# Designing a minibinder against a four-helix bundle copper-binding protein

A tyrosine sits near the start of a helix on this target, a four-helix bundle copper-binding protein from Verrucomicrobiota. Beside it lie a proline and several leucines, forming a greasy patch bordered by charged side chains.

The target sequence is: MWPPKFSDCIEACNTARRRCERLVTTALAQPDVNVVAATIAIARDCSRIATLTTQLLERGSKYAYPLCDLCAHACEELAKACDKHADIEAFSRCGEACRKCAQECGKLAKMKKPAKR

The starting design, a 94-residue minibinder, is: DDDDDDDDNREVIRLLFEIASKIIKFLSSLSLDEVEQRLKSIIEKGKDVNPSELFVFLVILAVKAEDQGKDEIADVVMRIIDEFEEEFEDDDDD

In silico complex, binder last:
């Protein structure tokens, strides 16, 4: 369904999405959820953006490329937020997945369709 | 060294998230018909300037609507995103 060149990015986005979901579940169980509330919001943003990015890649949309740029940004922000709570394993693992996702999305964001026509 | 483009891009994206949050808060006071009408007006103004940035902004709007629990607004935005993508899919015949 999707071109092989998108495979690494789609896989990285799906991993990041799953880690975001686990992060949110873990964060909501923290004794003081207010301390991690900003990270929860960023994780939900990243999860939704990653989901949309994979959908656009799978259907070959030209908008997948600018959305990959947005996805890389969101994942970088989440990774920075995860570092603040790296003593919690779900946050550390999510940060790792997000950095990989940002790397793969950044590669595709630099790829442009030929401007000519 | 030209790394000030990266700083500008991150600043623009951060600003877009802030603007989107304020727009969703405003749209929450309107009926869904009014929400759609306002969003289509924004698209009309922006489609000739930079459709890629407009598309990214629409995605940010949908995300922030879900964050604020405004699922019906998010659904409207997602439908508009699908219409926008379809409209620009490949109608260039220059």

Every structure and binding outcome described here is computed, and none is measured.

The binder lays its third helix across the patch, which includes target L52, L56, Y63, P66, L67 and L70, with its first and fourth helices alongside. All mutations are in the binder. Each variant is built on and compared with the best design so far, called the reference.

## L to M at position 30, F to M at position 55, D to R at position 67

This variant is predicted to bind far more weakly than the starting design, and it has no reliable modelled pose. In the reference, binder F55 rests against target L56 and Y63, binder D67 sits near the like-charged target D45, and the loop residue L30 makes no lasting contact. Trading a flat ring for flexible methionine may loosen the packing, but the mutations cannot be judged separately.

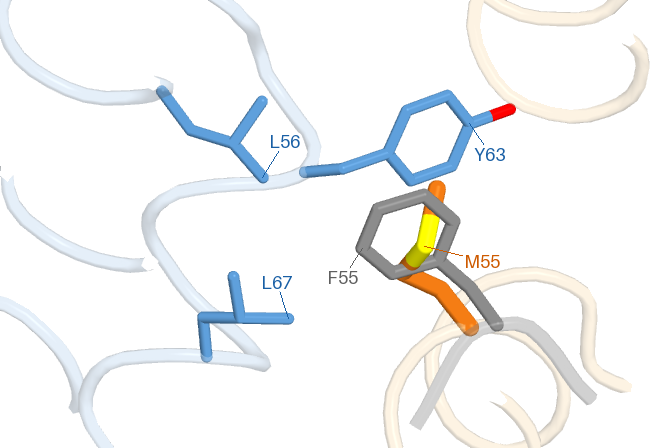
F to M at position 55 near target L56, Y63 and L67, with the old side chain gray, the new one orange and target residues blue. Here and below, any dashes link polar atoms that lie close in one sampled model; the description keeps to bonds found in a majority of the models.

## F to Y at position 55, V to S at position 59

The pair underperforms badly in silico, leaving the binder's placement uncertain. Binder F55 normally covers target L56 and Y63, while V59 nestles against target L52 and L67. Both mutations bring a hydroxyl into greasy surroundings, where it probably gives up water without finding a new partner.

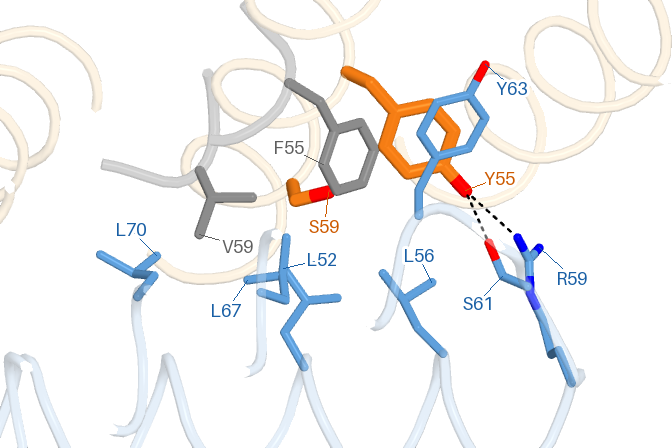
V to S at position 59 and F to Y at position 55, with target L52, L56, Y63 and L67.

## V to I at position 56, K to H at position 64, E to H at position 85

Predicted binding is much weaker, and no convincing complex forms. In the reference, binder V56 contacts target P66 and L70, and K64 forms a salt bridge with target D45. Binder E85 pairs with target R59 and hydrogen-bonds to S61. Mostly neutral histidine would replace neither charge, and isoleucine may crowd its site.

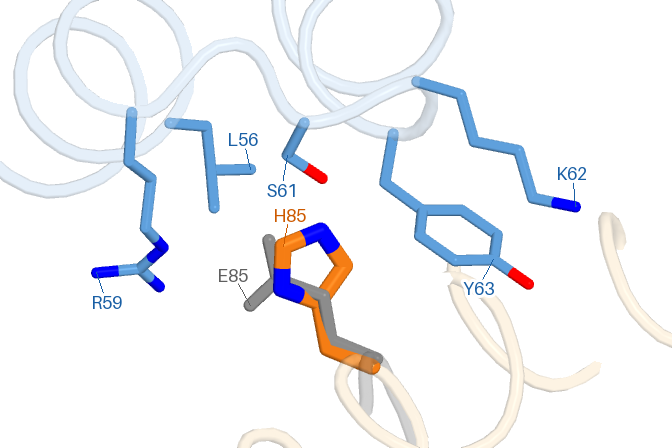
E to H at position 85, laid onto the earlier pose, with target R59, S61 and Y63.

## R to L at position 10, E to I at position 66, E to R at position 85

Together these mutations underperform by a wide margin in silico and yield no dependable pose. Each removes a salt bridge: binder R10 with target E76, binder E66 with target R48, and binder E85 with target R59. Arginine at 85 would also face another positive charge. Lost charge complementarity is a reasonable explanation.

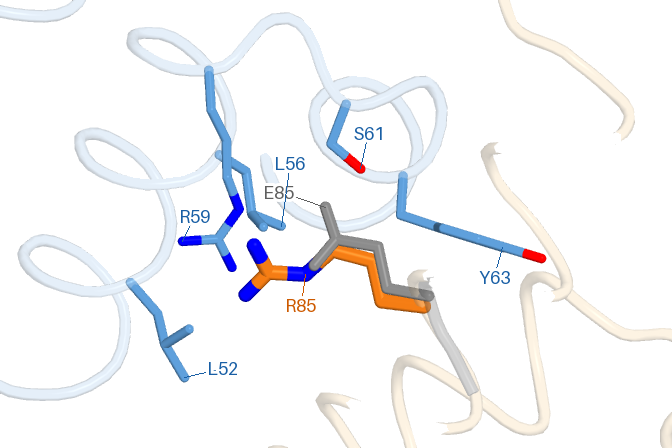
E to R at position 85, laid onto the earlier pose, with target L56, R59 and S61.

## F to Y at position 88

The tyrosine variant is predicted to bind more tightly and becomes the reference. Like the phenylalanine before it, binder Y88 lies against target Y63, and it now makes a backbone hydrogen bond to target K62. Because that bond involves the backbone, the hydroxyl may help indirectly, by settling the end of the fourth helix while the ring keeps its contact.

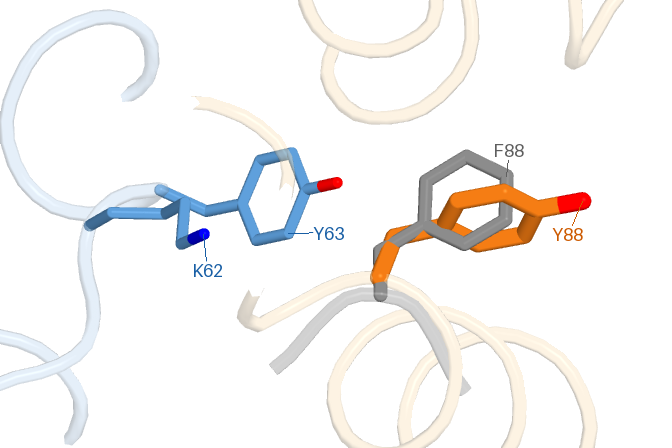
F to Y at position 88, with target K62 and Y63.

## R to M at position 10, S to L at position 52, D to E at position 91

This combination is predicted to bind far more weakly, with no trustworthy pose. Binder R10 had leaned on target H73 and paired with E76, despite the positive K80 nearby. Binder S52 had sat against target P66, and D91 had no persistent partner. Methionine cannot keep the salt bridge, and leucine may be too bulky beside the proline.

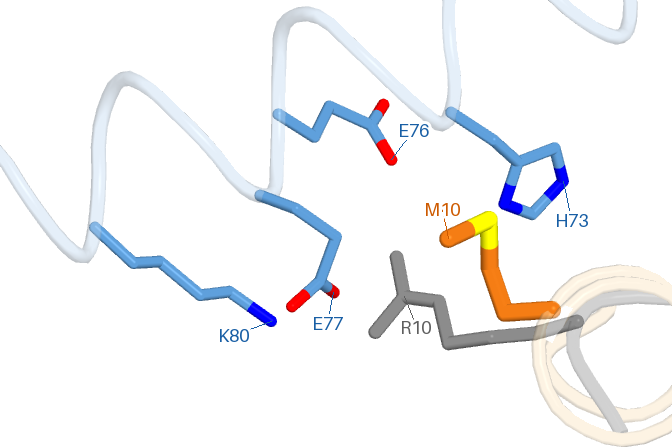
R to M at position 10, laid onto the earlier pose, with target H73, E76 and K80.

## D to E at position 91

Alone, this mutation leaves predicted binding essentially unchanged, so the reference stays. Neither acid holds a contact with the target from this loop position. That suggests the previous variant's loss came from position 10, position 52 or both.

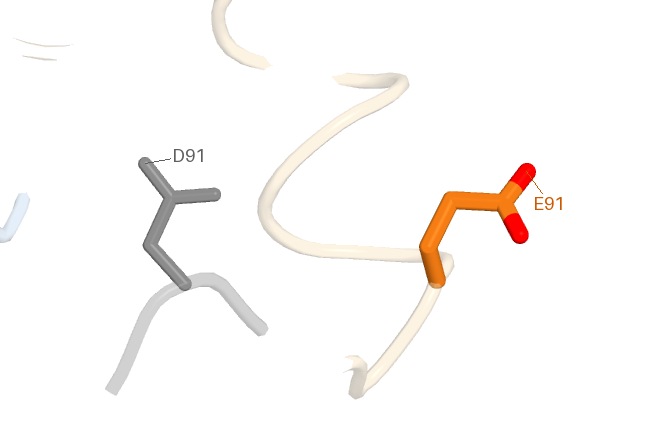
D to E at position 91, with the old binder laid onto the new pose and no target residue close enough to draw.

## I to T at position 13, D to V at position 92

The variant performs about as well as the reference in silico and is not kept. Binder I13 sits firmly against target L70 and H73, whereas the smaller threonine only grazes them. Valine at 92 gives up a faint contact with target K62. Neither contact seems essential in this setting.

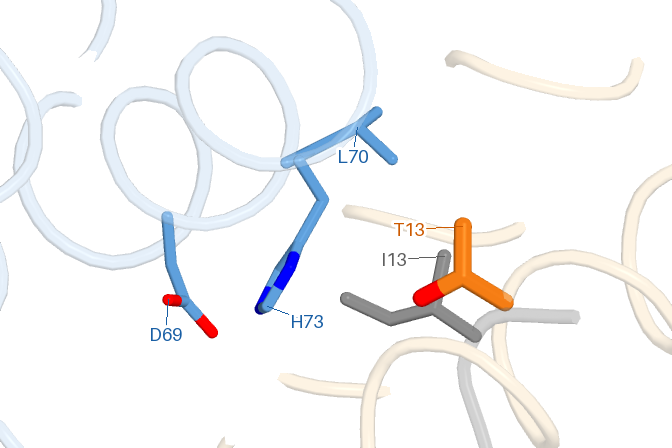
I to T at position 13, with target D69, L70 and H73.

## A to L at position 62, D to R at position 67, D to A at position 91

This trio outperforms the reference in silico and is carried forward. Binder D67 had faced the negative target D45, whereas R67 forms a salt bridge with it and rests on target A41. Binder L62 brushes target R48 and L52, where alanine had no regular contact, and position 91 stays unengaged. Meanwhile, binder K64 loses its bridge to D45, and E85 loses a contact with target Y63.

Turning repulsion into attraction is the likeliest benefit, although it is not isolated. R67 also appeared in the first variant, so that loss more plausibly came from its companions.

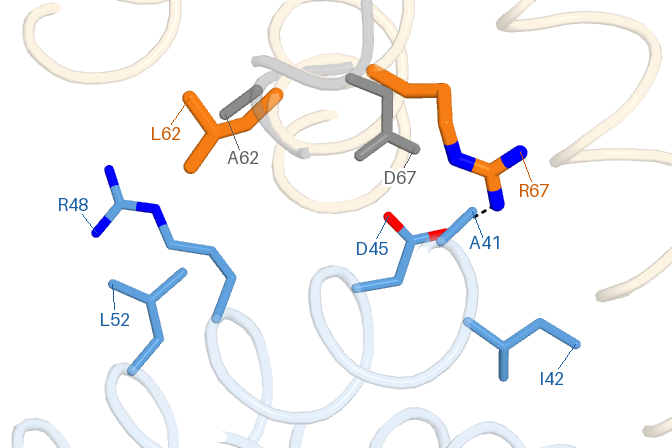
D to R at position 67 and A to L at position 62, with target A41, D45, R48 and L52.

## F to W at position 55, R to M at position 67

Predicted binding drops sharply, and the model finds no settled pose. Tryptophan may be too large for the place binder F55 occupies against target L56 and Y63. Methionine at 67 could still touch target A41 but cannot pair with D45. Either mutation might be responsible.

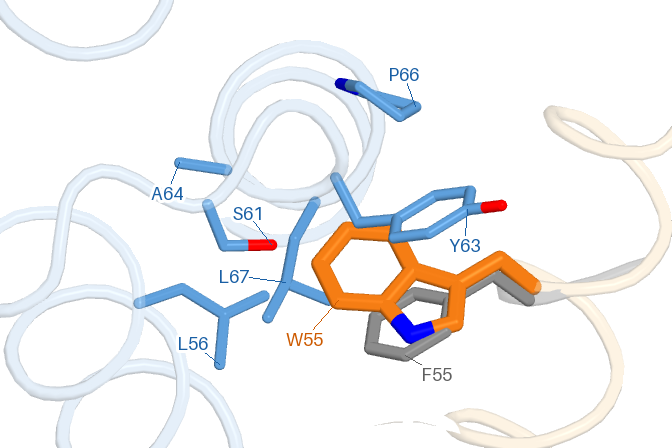
F to W at position 55, laid onto the earlier pose, with target L56, Y63, P66 and L67.

## S to E at position 41

No real difference emerges in silico, and the reference is retained. This position lies on the binder's second helix, and neither serine nor glutamate engages the target, so the added charge presumably has little to act on.

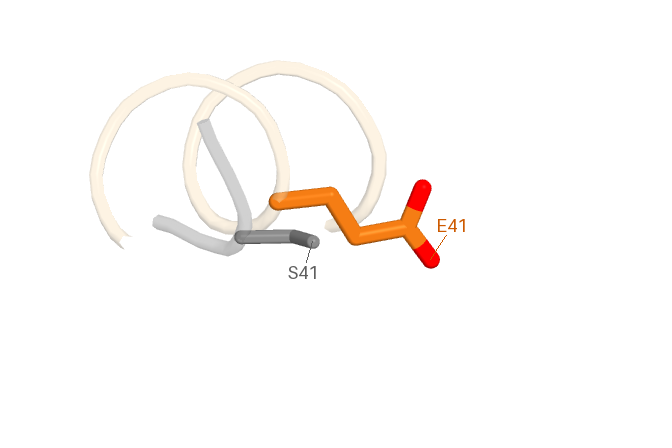
S to E at position 41, with no target residue close enough to draw.

## F to Q at position 55, V to A at position 59, D to N at position 92

The resulting design is predicted to bind much more weakly and cannot be placed with confidence. Glutamine removes the ring that meets target L56 and Y63, and alanine shortens the side chain that meets target L52, L67 and L70. Asparagine cancels the charge with which binder D92 now pairs with target K62. A hollowed-out hydrophobic center is a plausible cause.

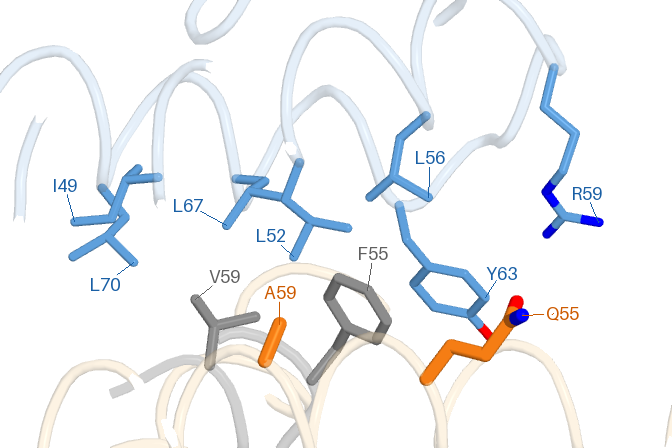
V to A at position 59 and F to Q at position 55, with target L52, L56, Y63, L67 and L70.

## R to M at position 10, F to Y at position 55, L to R at position 62

In silico, this variant underperforms heavily, with no credible pose. Binder R10 can no longer bridge to target E76, and a hydroxyl enters the contact with target L56 and Y63. Where binder L62 lightly touched target R48 and L52, arginine could be repelled by R48. The first two mutations have appeared in earlier weak variants, but never alone.

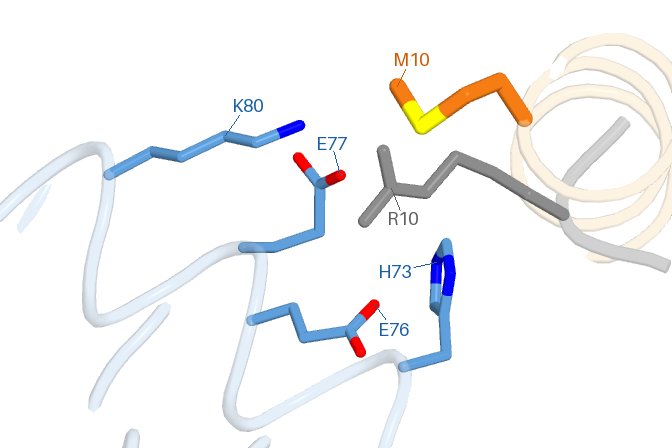
R to M at position 10, laid onto the earlier pose, with target H73, E76 and K80.

## P to L at position 51, D to P at position 92

The pair is predicted to bind more tightly and becomes the new reference. Binder L51 only skims target Y63, as the proline did. At 92, proline gives up the salt bridge to target K62 and keeps just a light touch.

The gains appear elsewhere: binder D93 pairs with target K62, the backbone of binder A91 hydrogen-bonds to that lysine, and binder N9 regains a hydrogen bond to target D69. Proline may stiffen the tail in a useful shape, though leucine could also contribute by steadying the third helix.

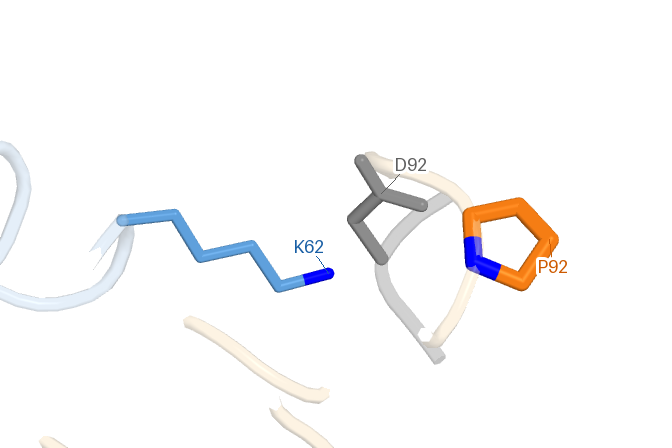
D to P at position 92, with target K62.

## N to K at position 9, L to F at position 16

Predicted binding holds about level, and the mutations are not adopted. Binder K9 replaces the hydrogen bond to target D69 with a salt bridge, while position 16 stays out of contact. Binder V59 loses its contact with target L52, and D93 its bridge to target K112, so gains and losses may cancel.

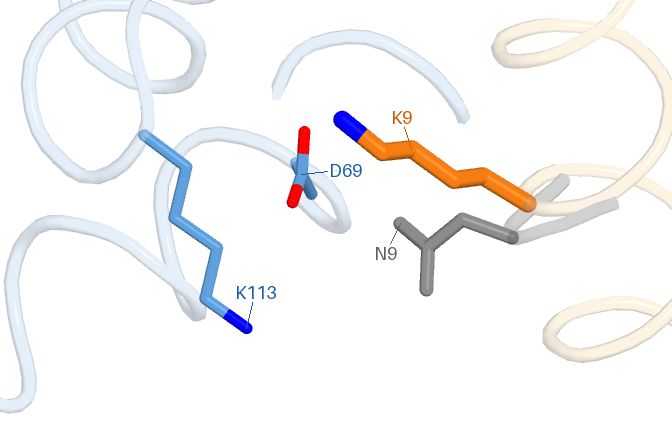
N to K at position 9, with target D69 and K113.

## D to Q at position 1, S to Y at position 52, M to W at position 78

This design underperforms the reference greatly in silico. Binder S52 touched only target P66, whereas tyrosine also reaches K62, Y63 and K112. Tryptophan at 78 keeps methionine's contact with target L52, and glutamine at 1 drops a faint one with target K116. Elsewhere, binder N9 loses its bond to target D69, and E85 its contact with target L56. The bulky rings may nudge the binder out of position, so touching more residues need not mean fitting better.

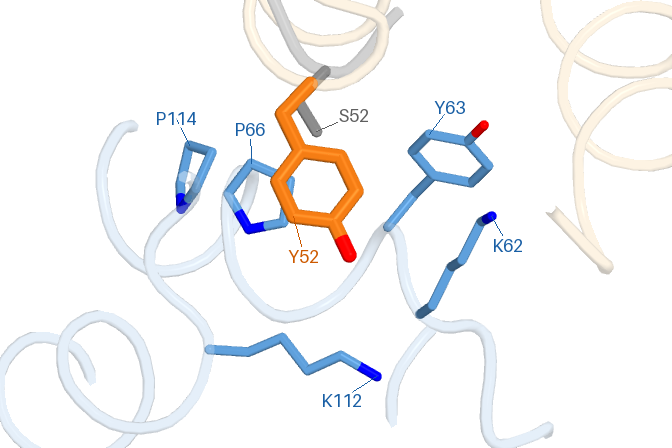
S to Y at position 52, with target K62, Y63, P66 and K112.

## E to Q at position 34, D to N at position 90

Swapping these acids for amides is predicted to weaken binding greatly. Position 34, on the second helix, has no stable target contact either way, and position 90 loses only a marginal one with target K62. Binder N9, R10 and D93 also lose contacts with target D69, H73 and K112, respectively. The mutated residues' own contacts do not explain so large a drop.

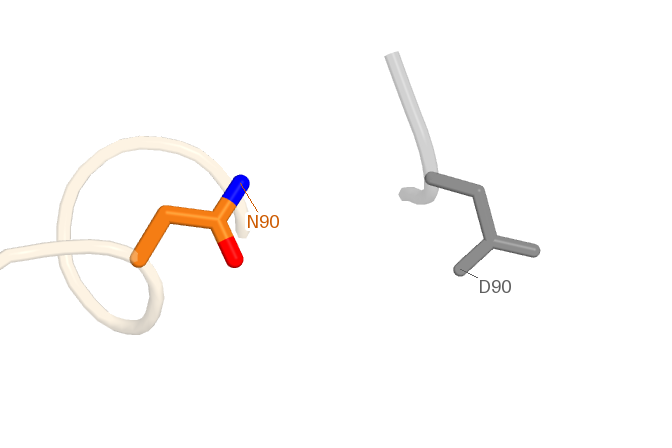
D to N at position 90, with the old binder laid onto the new pose and no target residue close enough to draw.

## F to D at position 84, D to E at position 93

Far weaker binding is predicted here, and the pose is unresolved. Binder F84 had pressed against target Y63, and D93 had bridged to target K62 and K112. Glutamate preserves the charge at 93, so replacing an aromatic contact with a small acid is the more probable cause.

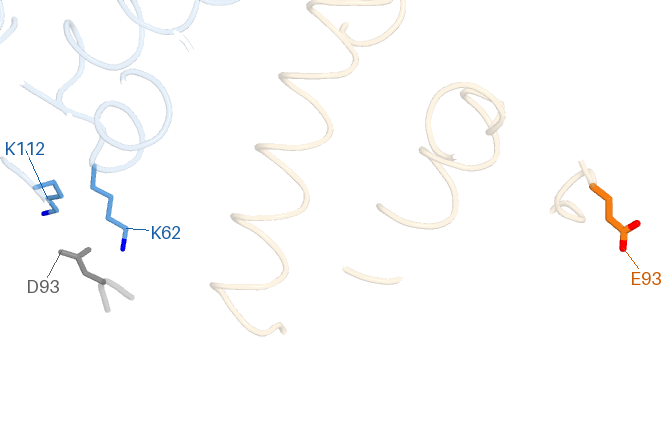
D to E at position 93, laid onto the earlier pose, with target K62 and K112.

## The final design

The best design overall is the reference established by P to L at position 51 and D to P at position 92. It also carries L62, R67, Y88 and A91 from earlier variants. It far outperforms the starting design in silico, and its interface is predicted with confidence.

Its sequence is: DDDDDDDDNREVIRLLFEIASKIIKFLSSLSLDEVEQRLKSIIEKGKDVNLSELFVFLVILLVKAERQGKDEIADVVMRIIDEFEEEYEDAPDD

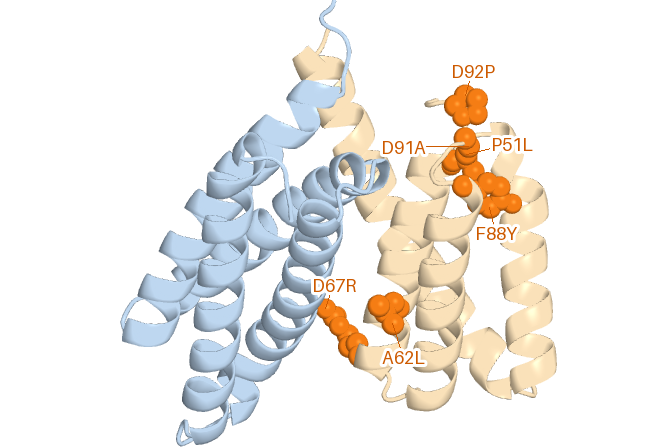
The final complex, with the target pale blue, the binder pale orange and side chains that differ from the start as orange spheres.

## What this target wants from a binder

The predictions favor a closely fitted hydrophobic center. Binder F55, F84 and Y88 gather around target Y63, while V56, V59, I60 and M78 cover the neighboring leucines and proline. Every variant that replaces F55 or V59 fares much worse, although always alongside other mutations. The same is true of those that enlarge S52 beside target P66.

Around the rim, the predictions favor complementary charges: arginine at binder 67 for target D45, arginine at 10 for D69 and E76, and glutamate at 66 and 85 for R48 and R59. The binder's tail, with proline at 92 and aspartate at 93, suits target K62 and K112. Positions 9, 13, 16, 41 and 91 appear more tolerant.

The models argue against polar or oversized side chains in the center and against removing the rim's salt bridges. They also suggest caution in neutralizing the binder's acids, even those that hardly meet the target.